Q: The target is an archaeal toxin of the RelE/ParE family, from a type II toxin-antitoxin system: MLNNREIKVILSEEADKVYTELNEIVGQEKLKRIKSSFHQTLLRSILRIKDLLKSNPFAGNQIQKNKIPKGYIKKYEIENLWRIELANRWRLIYTINGNEVEITNFILDIFNHKNYDKIFRYKH

The starting design is a 67-residue minibinder: MSKKEKKIRKKIAKELFKIVKVLKKIVKIVKKNIGSGEEQEKIVRELQRLINSLRSLAAKVPHRKFN

This is the structural model for those sequences.
Amino acid sequence: MLNNREIKVILSEEADKVYTELNEIVGQEKLKRIKSSFHQTLLRSILRIKDLLKSNPFAGNQIQKNKIPKGYIKKYEIENLWRIELANRWRLIYTINGNEVEITNFILDIFNHKNYDKIFRYKH
Amino acid sequence: MSKKEKKIRKKIAKELFKIVKVLKKIVKIVKKNIGSGEEQEKIVRELQRLINSLRSLAAKVPHRKFN
Repeated sequence: MLNNREIKVILSEEADKVYTELNEIVGQEKLKRIKSSFHQTLLRSILRIKDLLKSNPFAGNQIQKNKIPKGYIKKYEIENLWRIELANRWRLIYTINGNEVEITNFILDIFNHKNYDKIFRYKH
Repeated sequence: MSKKEKKIRKKIAKELFKIVKVLKKIVKIVKKNIGSGEEQEKIVRELQRLINSLRSLAAKVPHRKFN
């Protein structure tokens, strides 16, 4: 709860695909008795960030409005965009929307370092 | 959720975001053309309430709650 508003976290289709594929990889690693991996560390960091965002939607770094890729605005009509770091130099991209009843953290993308730079690095 | 239902939910969300776009344009028109004061503030506040509600609905209709 923040200011008596419930805080929700929602995955976009794109972010859900990454999360689901990651869970599948980790599942296969566990069947092979792999106890530690890049993928397991990344999955734990995503789950930790989900819990963090449920208590503090503003935990990330806000991306300047003029640096927001137009595709996010065109698809979701967002007015803000936030970034937070995951393990292994991955990044989680989300937007915050609030009304009188709830605050929603809408996770739009989960990117490795290379994909993040492709979208954001030439925007300034 | 069936493939058909998932597609319909995406379409609904897309239409809701189109309404948000129109409402944002109306806010700009109001701010530009109605003088600053109580009337302008009331109109903008009510439009922004609609925008926020529709944006939240559009995010929830086709997407997974992350618990």

Where do they meet?

A: All structures and binding effects here are computed, not measured. The binder's first helix lies against the target's Tyr76 and Glu77, and its second crosses the target's strands near Asn97 and Phe106. Its tail runs along the target's Val9 to Leu11. Every swap is in the binder, and each mutant is compared with the parent sequence, the best design so far.

Q: What comes of changing phenylalanine 17 to methionine and phenylalanine 66 to glutamate?

A: The mutant is predicted to bind far worse, and cannot be placed reliably. In the parent, Phe17 rests on the target's Tyr76 and Glu77, while Phe66 fills a target pocket lined by Val9, Leu11, Tyr19, Ile46, Leu47, Lys50 and Ile107. A charge probably suits that largely oily pocket poorly, though either swap could contribute.

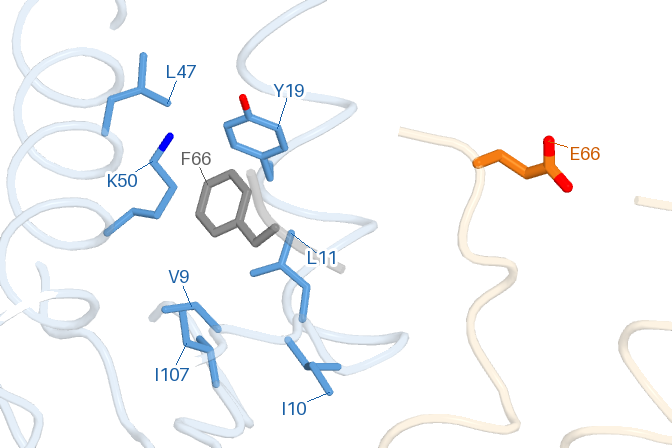
Phenylalanine 66 to glutamate, overlaid on the parent's pose near target Val9, Leu11 and Tyr19, with the old side chain gray, the new one orange and target residues blue. Here and below, any dashes link polar atoms that lie close in one sampled model; a bond that most other predictions lack is treated as absent in the text.

Q: And valine 20 to glutamate with arginine 55 to tryptophan?

A: Predicted affinity is far lower, with no dependable binding position. Val20 normally touches target Glu77, while Arg55 hydrogen-bonds to that residue's backbone and forms a salt bridge with target Glu79. Adding an acid and removing a positive charge plausibly both work against this acidic patch.

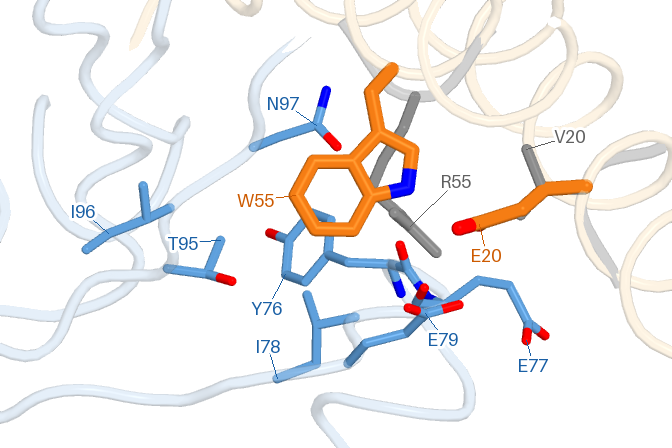
Valine 20 to glutamate and arginine 55 to tryptophan, overlaid on the parent's pose near target Glu77, Glu79 and Asn97.

Q: What about asparagine 52 to glutamine and histidine 63 to phenylalanine?

A: Predicted binding is about the same. Gln52 stays against the target's Gly98 and Asn99 but loses the hydrogen bond to Gly98. Phe63 remains on target Ser12 and Phe106, trading Ile10 and Glu13 for Tyr76. The parent stays unchanged.

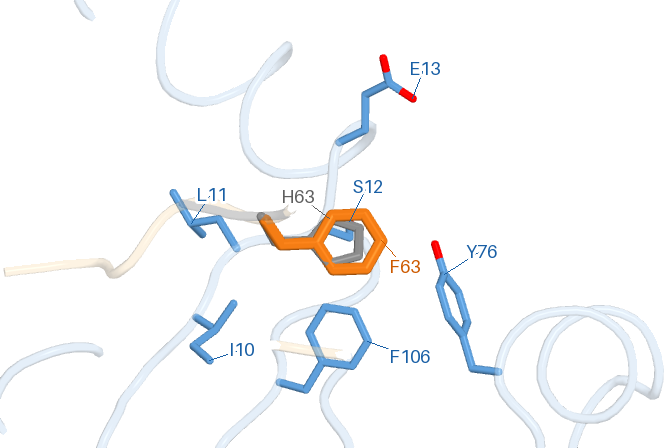
Histidine 63 to phenylalanine, with target Ser12, Tyr76 and Phe106.

Q: How do leucine 50 to valine and serine 53 to aspartate fare?

A: The pair is predicted to strengthen binding, and both enter the parent sequence. Ser53 only grazes target Asn99, whereas Asp53 hydrogen-bonds to it. The binder's Ser56 also switches its hydrogen bond from target Asn97 to Glu102. Aspartate's ability to accept hydrogen bonds may explain the gain, but Val50 could matter too, although neither residue there steadily touches the target.

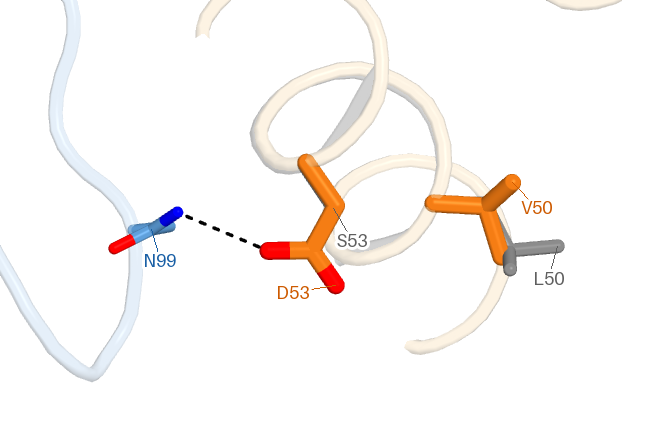
Leucine 50 to valine and serine 53 to aspartate, with target Asn99.

Q: What about asparagine 52 to aspartate with phenylalanine 66 to methionine?

A: This mutant is predicted to bind worse. Asp52 loses the hydrogen bonds to target Asn97 and Gly98. Met66 stays in the pocket but no longer reaches the target's Ile46, Leu47 or Ile107, suggesting that a flexible chain fills it less well than the ring. Either loss could be responsible.

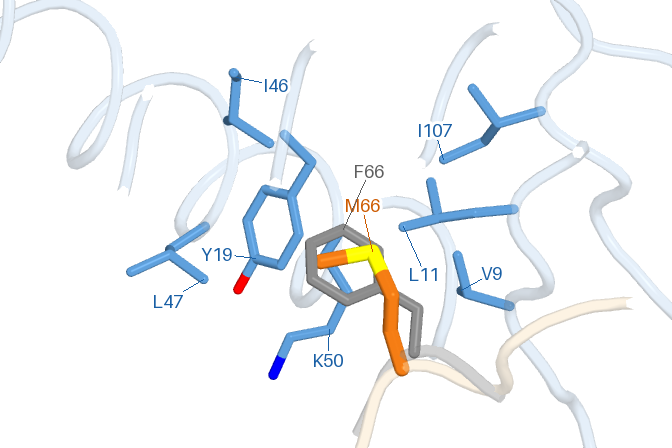
Phenylalanine 66 to methionine, with target Tyr19, Ile46, Leu47 and Ile107.

Q: And serine 56 to tyrosine alone?

A: It is expected to hurt greatly, and the binder's placement becomes uncertain. Ser56 sits on the second helix, hydrogen-bonded to target Glu102. There is probably too little room against the target's strands for an aromatic ring.

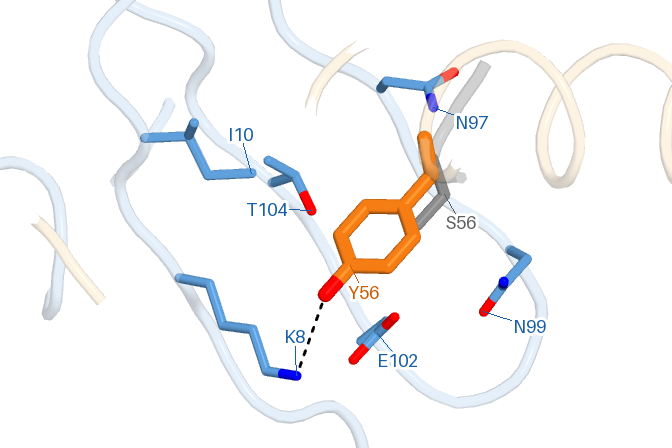
Serine 56 to tyrosine, with target Asn97, Glu102 and Thr104.

Q: What follows from lysine 24 to arginine and asparagine 52 to methionine?

A: Predicted affinity is lower, although Arg24 keeps the salt bridge to target Glu77 and adds one to Glu79. Met52 loses the hydrogen bond to target Gly98, but so does Gln52 in a mutant with no net penalty. The contacts leave this result unexplained.

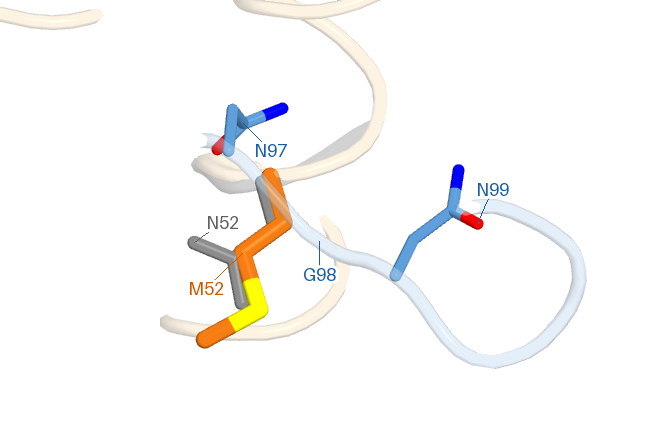
Asparagine 52 to methionine, with target Asn97, Gly98 and Asn99.

Q: And lysine 24 to tyrosine with asparagine 67 to glutamine?

A: Together they are predicted to weaken binding sharply. Tyr24 hydrogen-bonds to target Glu79 but gives up the salt bridge to Glu77, which also loses contact with the binder's Val20 and Arg55. Gln67 loses the backbone hydrogen bond to target Lys50. A looser hold at both sites may account for the drop.

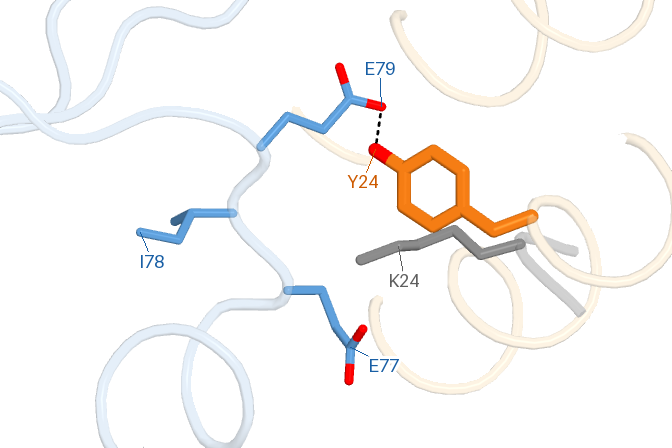
Lysine 24 to tyrosine, with target Glu77, Ile78 and Glu79.

Q: What does histidine 63 to asparagine do?

A: It is expected to help, and joins the parent sequence. Asn63, in the tail, stays against the target's Leu11, Ser12 and Phe106 and turns a simple contact with Glu13 into a hydrogen bond to its backbone. The compact amide may fit that backbone better than the ring.

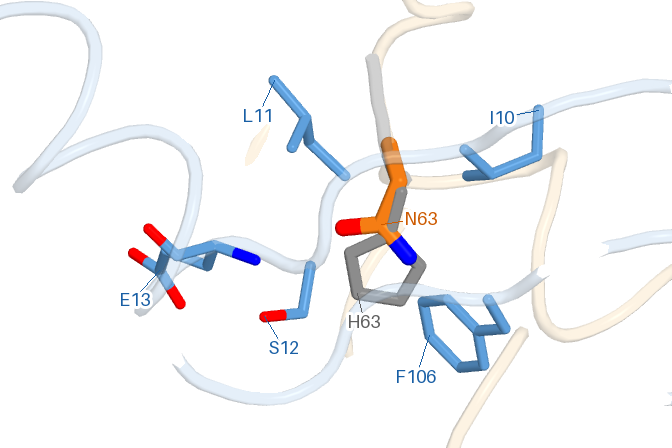
Histidine 63 to asparagine, with target Ser12, Glu13 and Phe106.

Q: How about phenylalanine 66 to tryptophan with asparagine 67 to valine?

A: The mutant is predicted to bind worse. Trp66 occupies the pocket but misses target Leu47, and the backbone hydrogen bond from binder position 67 moves from target Lys50 to Lys54. The larger ring may sit less snugly, though its effect is not isolated.

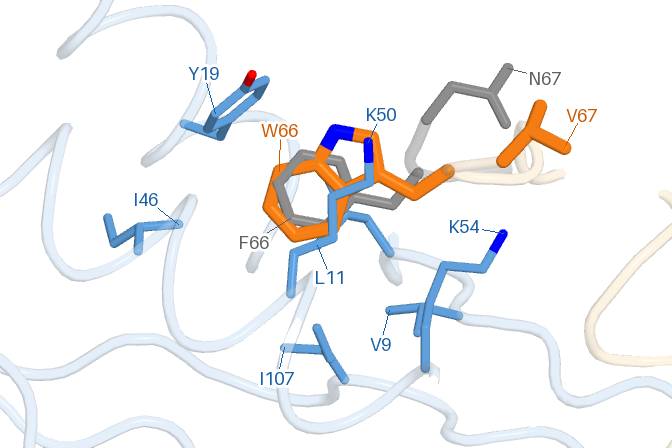
Phenylalanine 66 to tryptophan and asparagine 67 to valine, with target Tyr19, Lys50 and Lys54.

Q: And phenylalanine 66 to tryptophan with asparagine 67 to tryptophan?

A: Predicted affinity is lower. The tail slips by a residue: Trp67 takes over the backbone pairing with target Val9 and part of the pocket, while Trp66 moves onto target Ile10. The binder's Arg64 loses its backbone bond to target Leu11, so the shift probably costs more than it returns.

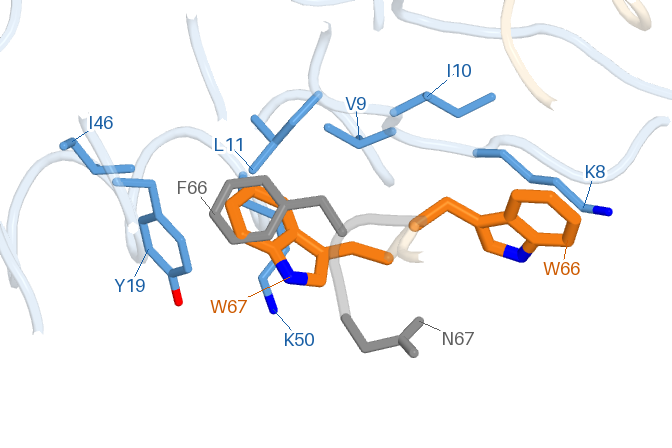
Phenylalanine 66 to tryptophan and asparagine 67 to tryptophan, with target Val9, Ile10 and Tyr19.

Q: What about arginine 49 to methionine?

A: Predicted binding hardly changes, and the parent is kept. Arg49 forms a salt bridge with target Glu100, which Met49 merely brushes. That charge pair seems to contribute little, as is common where water competes for both partners.

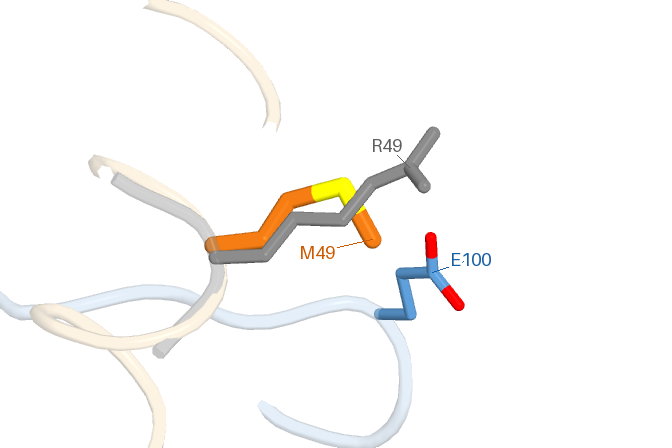
Arginine 49 to methionine, with target Glu100.

Q: How do arginine 64 to histidine and phenylalanine 66 to glutamate fare?

A: They are expected to hurt badly. Arg64 pairs with the target's Leu11 backbone, forms a salt bridge with Asp16 and leans on Tyr19, whereas His64 makes no lasting contact. Glu66 leaves the pocket for a salt bridge with target Lys8, apparently poor compensation for the tail's lost grip.

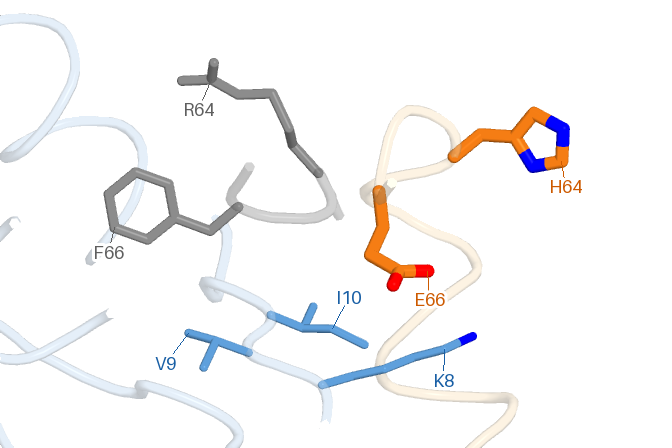
Arginine 64 to histidine and phenylalanine 66 to glutamate, with the parent overlaid on the new pose near target Lys8, Val9 and Ile10.

Q: And lysine 21 to asparagine with serine 56 to lysine?

A: This mutant is predicted to bind far worse, and no trustworthy arrangement emerges. In the parent, Lys21 touches target Glu77 and Ser56 hydrogen-bonds to target Glu102. Crowding at binder position 56 would fit the tyrosine result, but the other swap may share the blame.

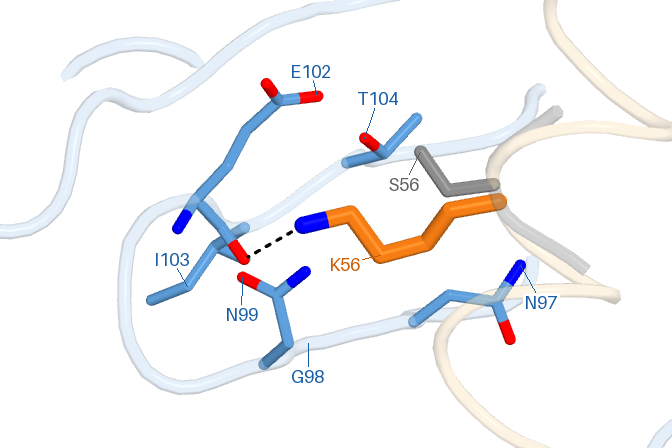
Serine 56 to lysine, with target Asn97, Glu102 and Thr104.

Q: What about lysine 60 to histidine with phenylalanine 66 to tryptophan?

A: These swaps are predicted to weaken binding. His60 replaces the salt bridge to target Glu102 with a hydrogen bond and touches target Ile10. Trp66 again misses target Leu47, and its recurrence in poorer mutants makes it the likelier cause.

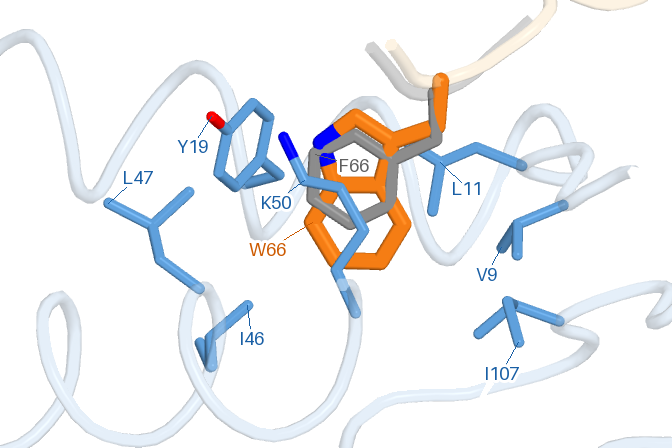
Phenylalanine 66 to tryptophan, with target Tyr19, Ile46 and Leu47.

Q: And lysine 60 to methionine alone?

A: Predicted affinity is essentially unchanged, so the parent stands. Met60 gives up the salt bridge to target Glu102, but removes a positive charge near target Lys8 and rests on target Ile10. These effects may cancel.

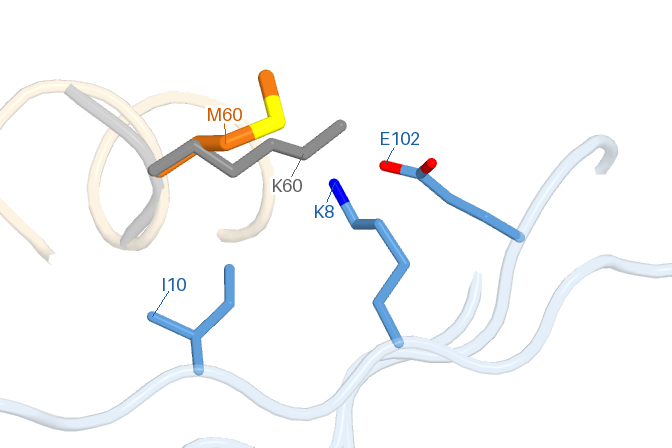
Lysine 60 to methionine, with target Lys8, Ile10 and Glu102.

Q: What comes of alanine 59 to isoleucine with asparagine 67 to aspartate?

A: The mutant is predicted to bind better and becomes the parent sequence. Ala59 touches only target Phe106, while Ile59 also reaches target Ile10, covering more hydrophobic surface. Asp67 keeps the backbone hydrogen bond to target Lys50, and its charge may suit that lysine. Elsewhere, the binder's Gln48 and Arg55 gain hydrogen bonds to target Glu79 and Asn97, respectively. Neither swap can take sole credit.

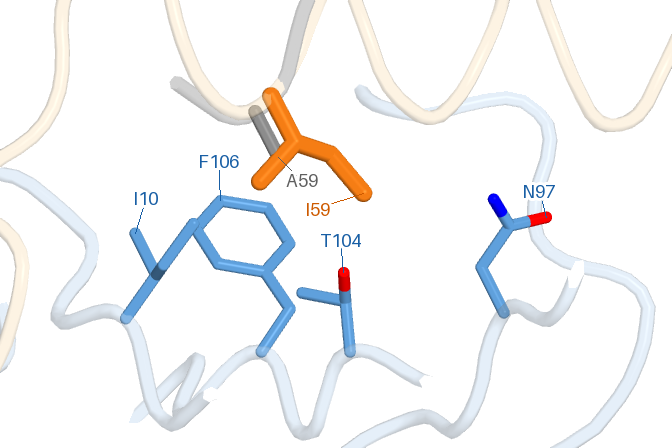
Alanine 59 to isoleucine, with target Ile10 and Phe106.

Q: And isoleucine 59 to methionine with lysine 60 to leucine?

A: Predicted binding stays about level, and neither swap is kept. Met59 holds target Phe106 but trades Ile10 for Asn97. Leu60 stays on target Ile10, shedding both the attraction to Glu102 and the repulsion from Lys8. This surface seems to accept several hydrophobic shapes.

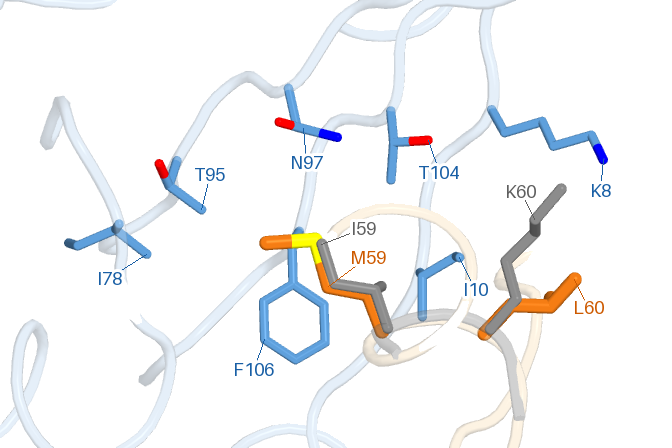
Isoleucine 59 to methionine and lysine 60 to leucine, with target Ile10, Asn97 and Phe106.

Q: Which design ranks highest overall?

A: It combines leucine 50 to valine, serine 53 to aspartate, alanine 59 to isoleucine, histidine 63 to asparagine and asparagine 67 to aspartate. It is predicted to bind far better than the start, with a confidently modelled interface.

Its sequence is: MSKKEKKIRKKIAKELFKIVKVLKKIVKIVKKNIGSGEEQEKIVRELQRVINDLRSLAIKVPNRKFD

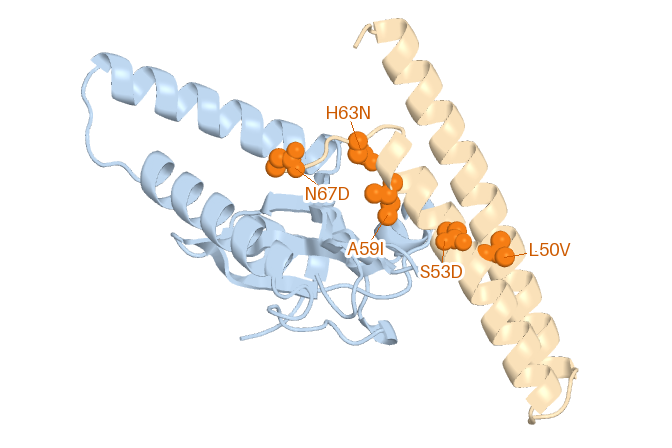
The whole final complex, with the target pale blue, the binder pale orange and side chains that differ from the start as orange spheres.

Q: What does this target want from a binder?

A: The predictions favor a tail that pairs with the backbone of target Val9 and Leu11, placing the binder's Phe66 in the hydrophobic pocket and its Arg64 against target Asp16. They also favor positive binder residues, Lys24 and Arg55, facing target Glu77 and Glu79. The evidence for these anchors comes from paired swaps.

Single swaps support a small serine at binder position 56 and asparagine at 63. Paired ones support aspartate at 53 alongside valine at 50, and a larger hydrophobic residue at 59 alongside aspartate at 67. An amide seems to suit position 52, while 49 and 60 tolerate losing their charge.

The predictions argue against bulk at binder position 56, against adding acid or removing positive charge beside target Glu77, and against replacing the binder's Phe66 with something charged, more flexible or larger.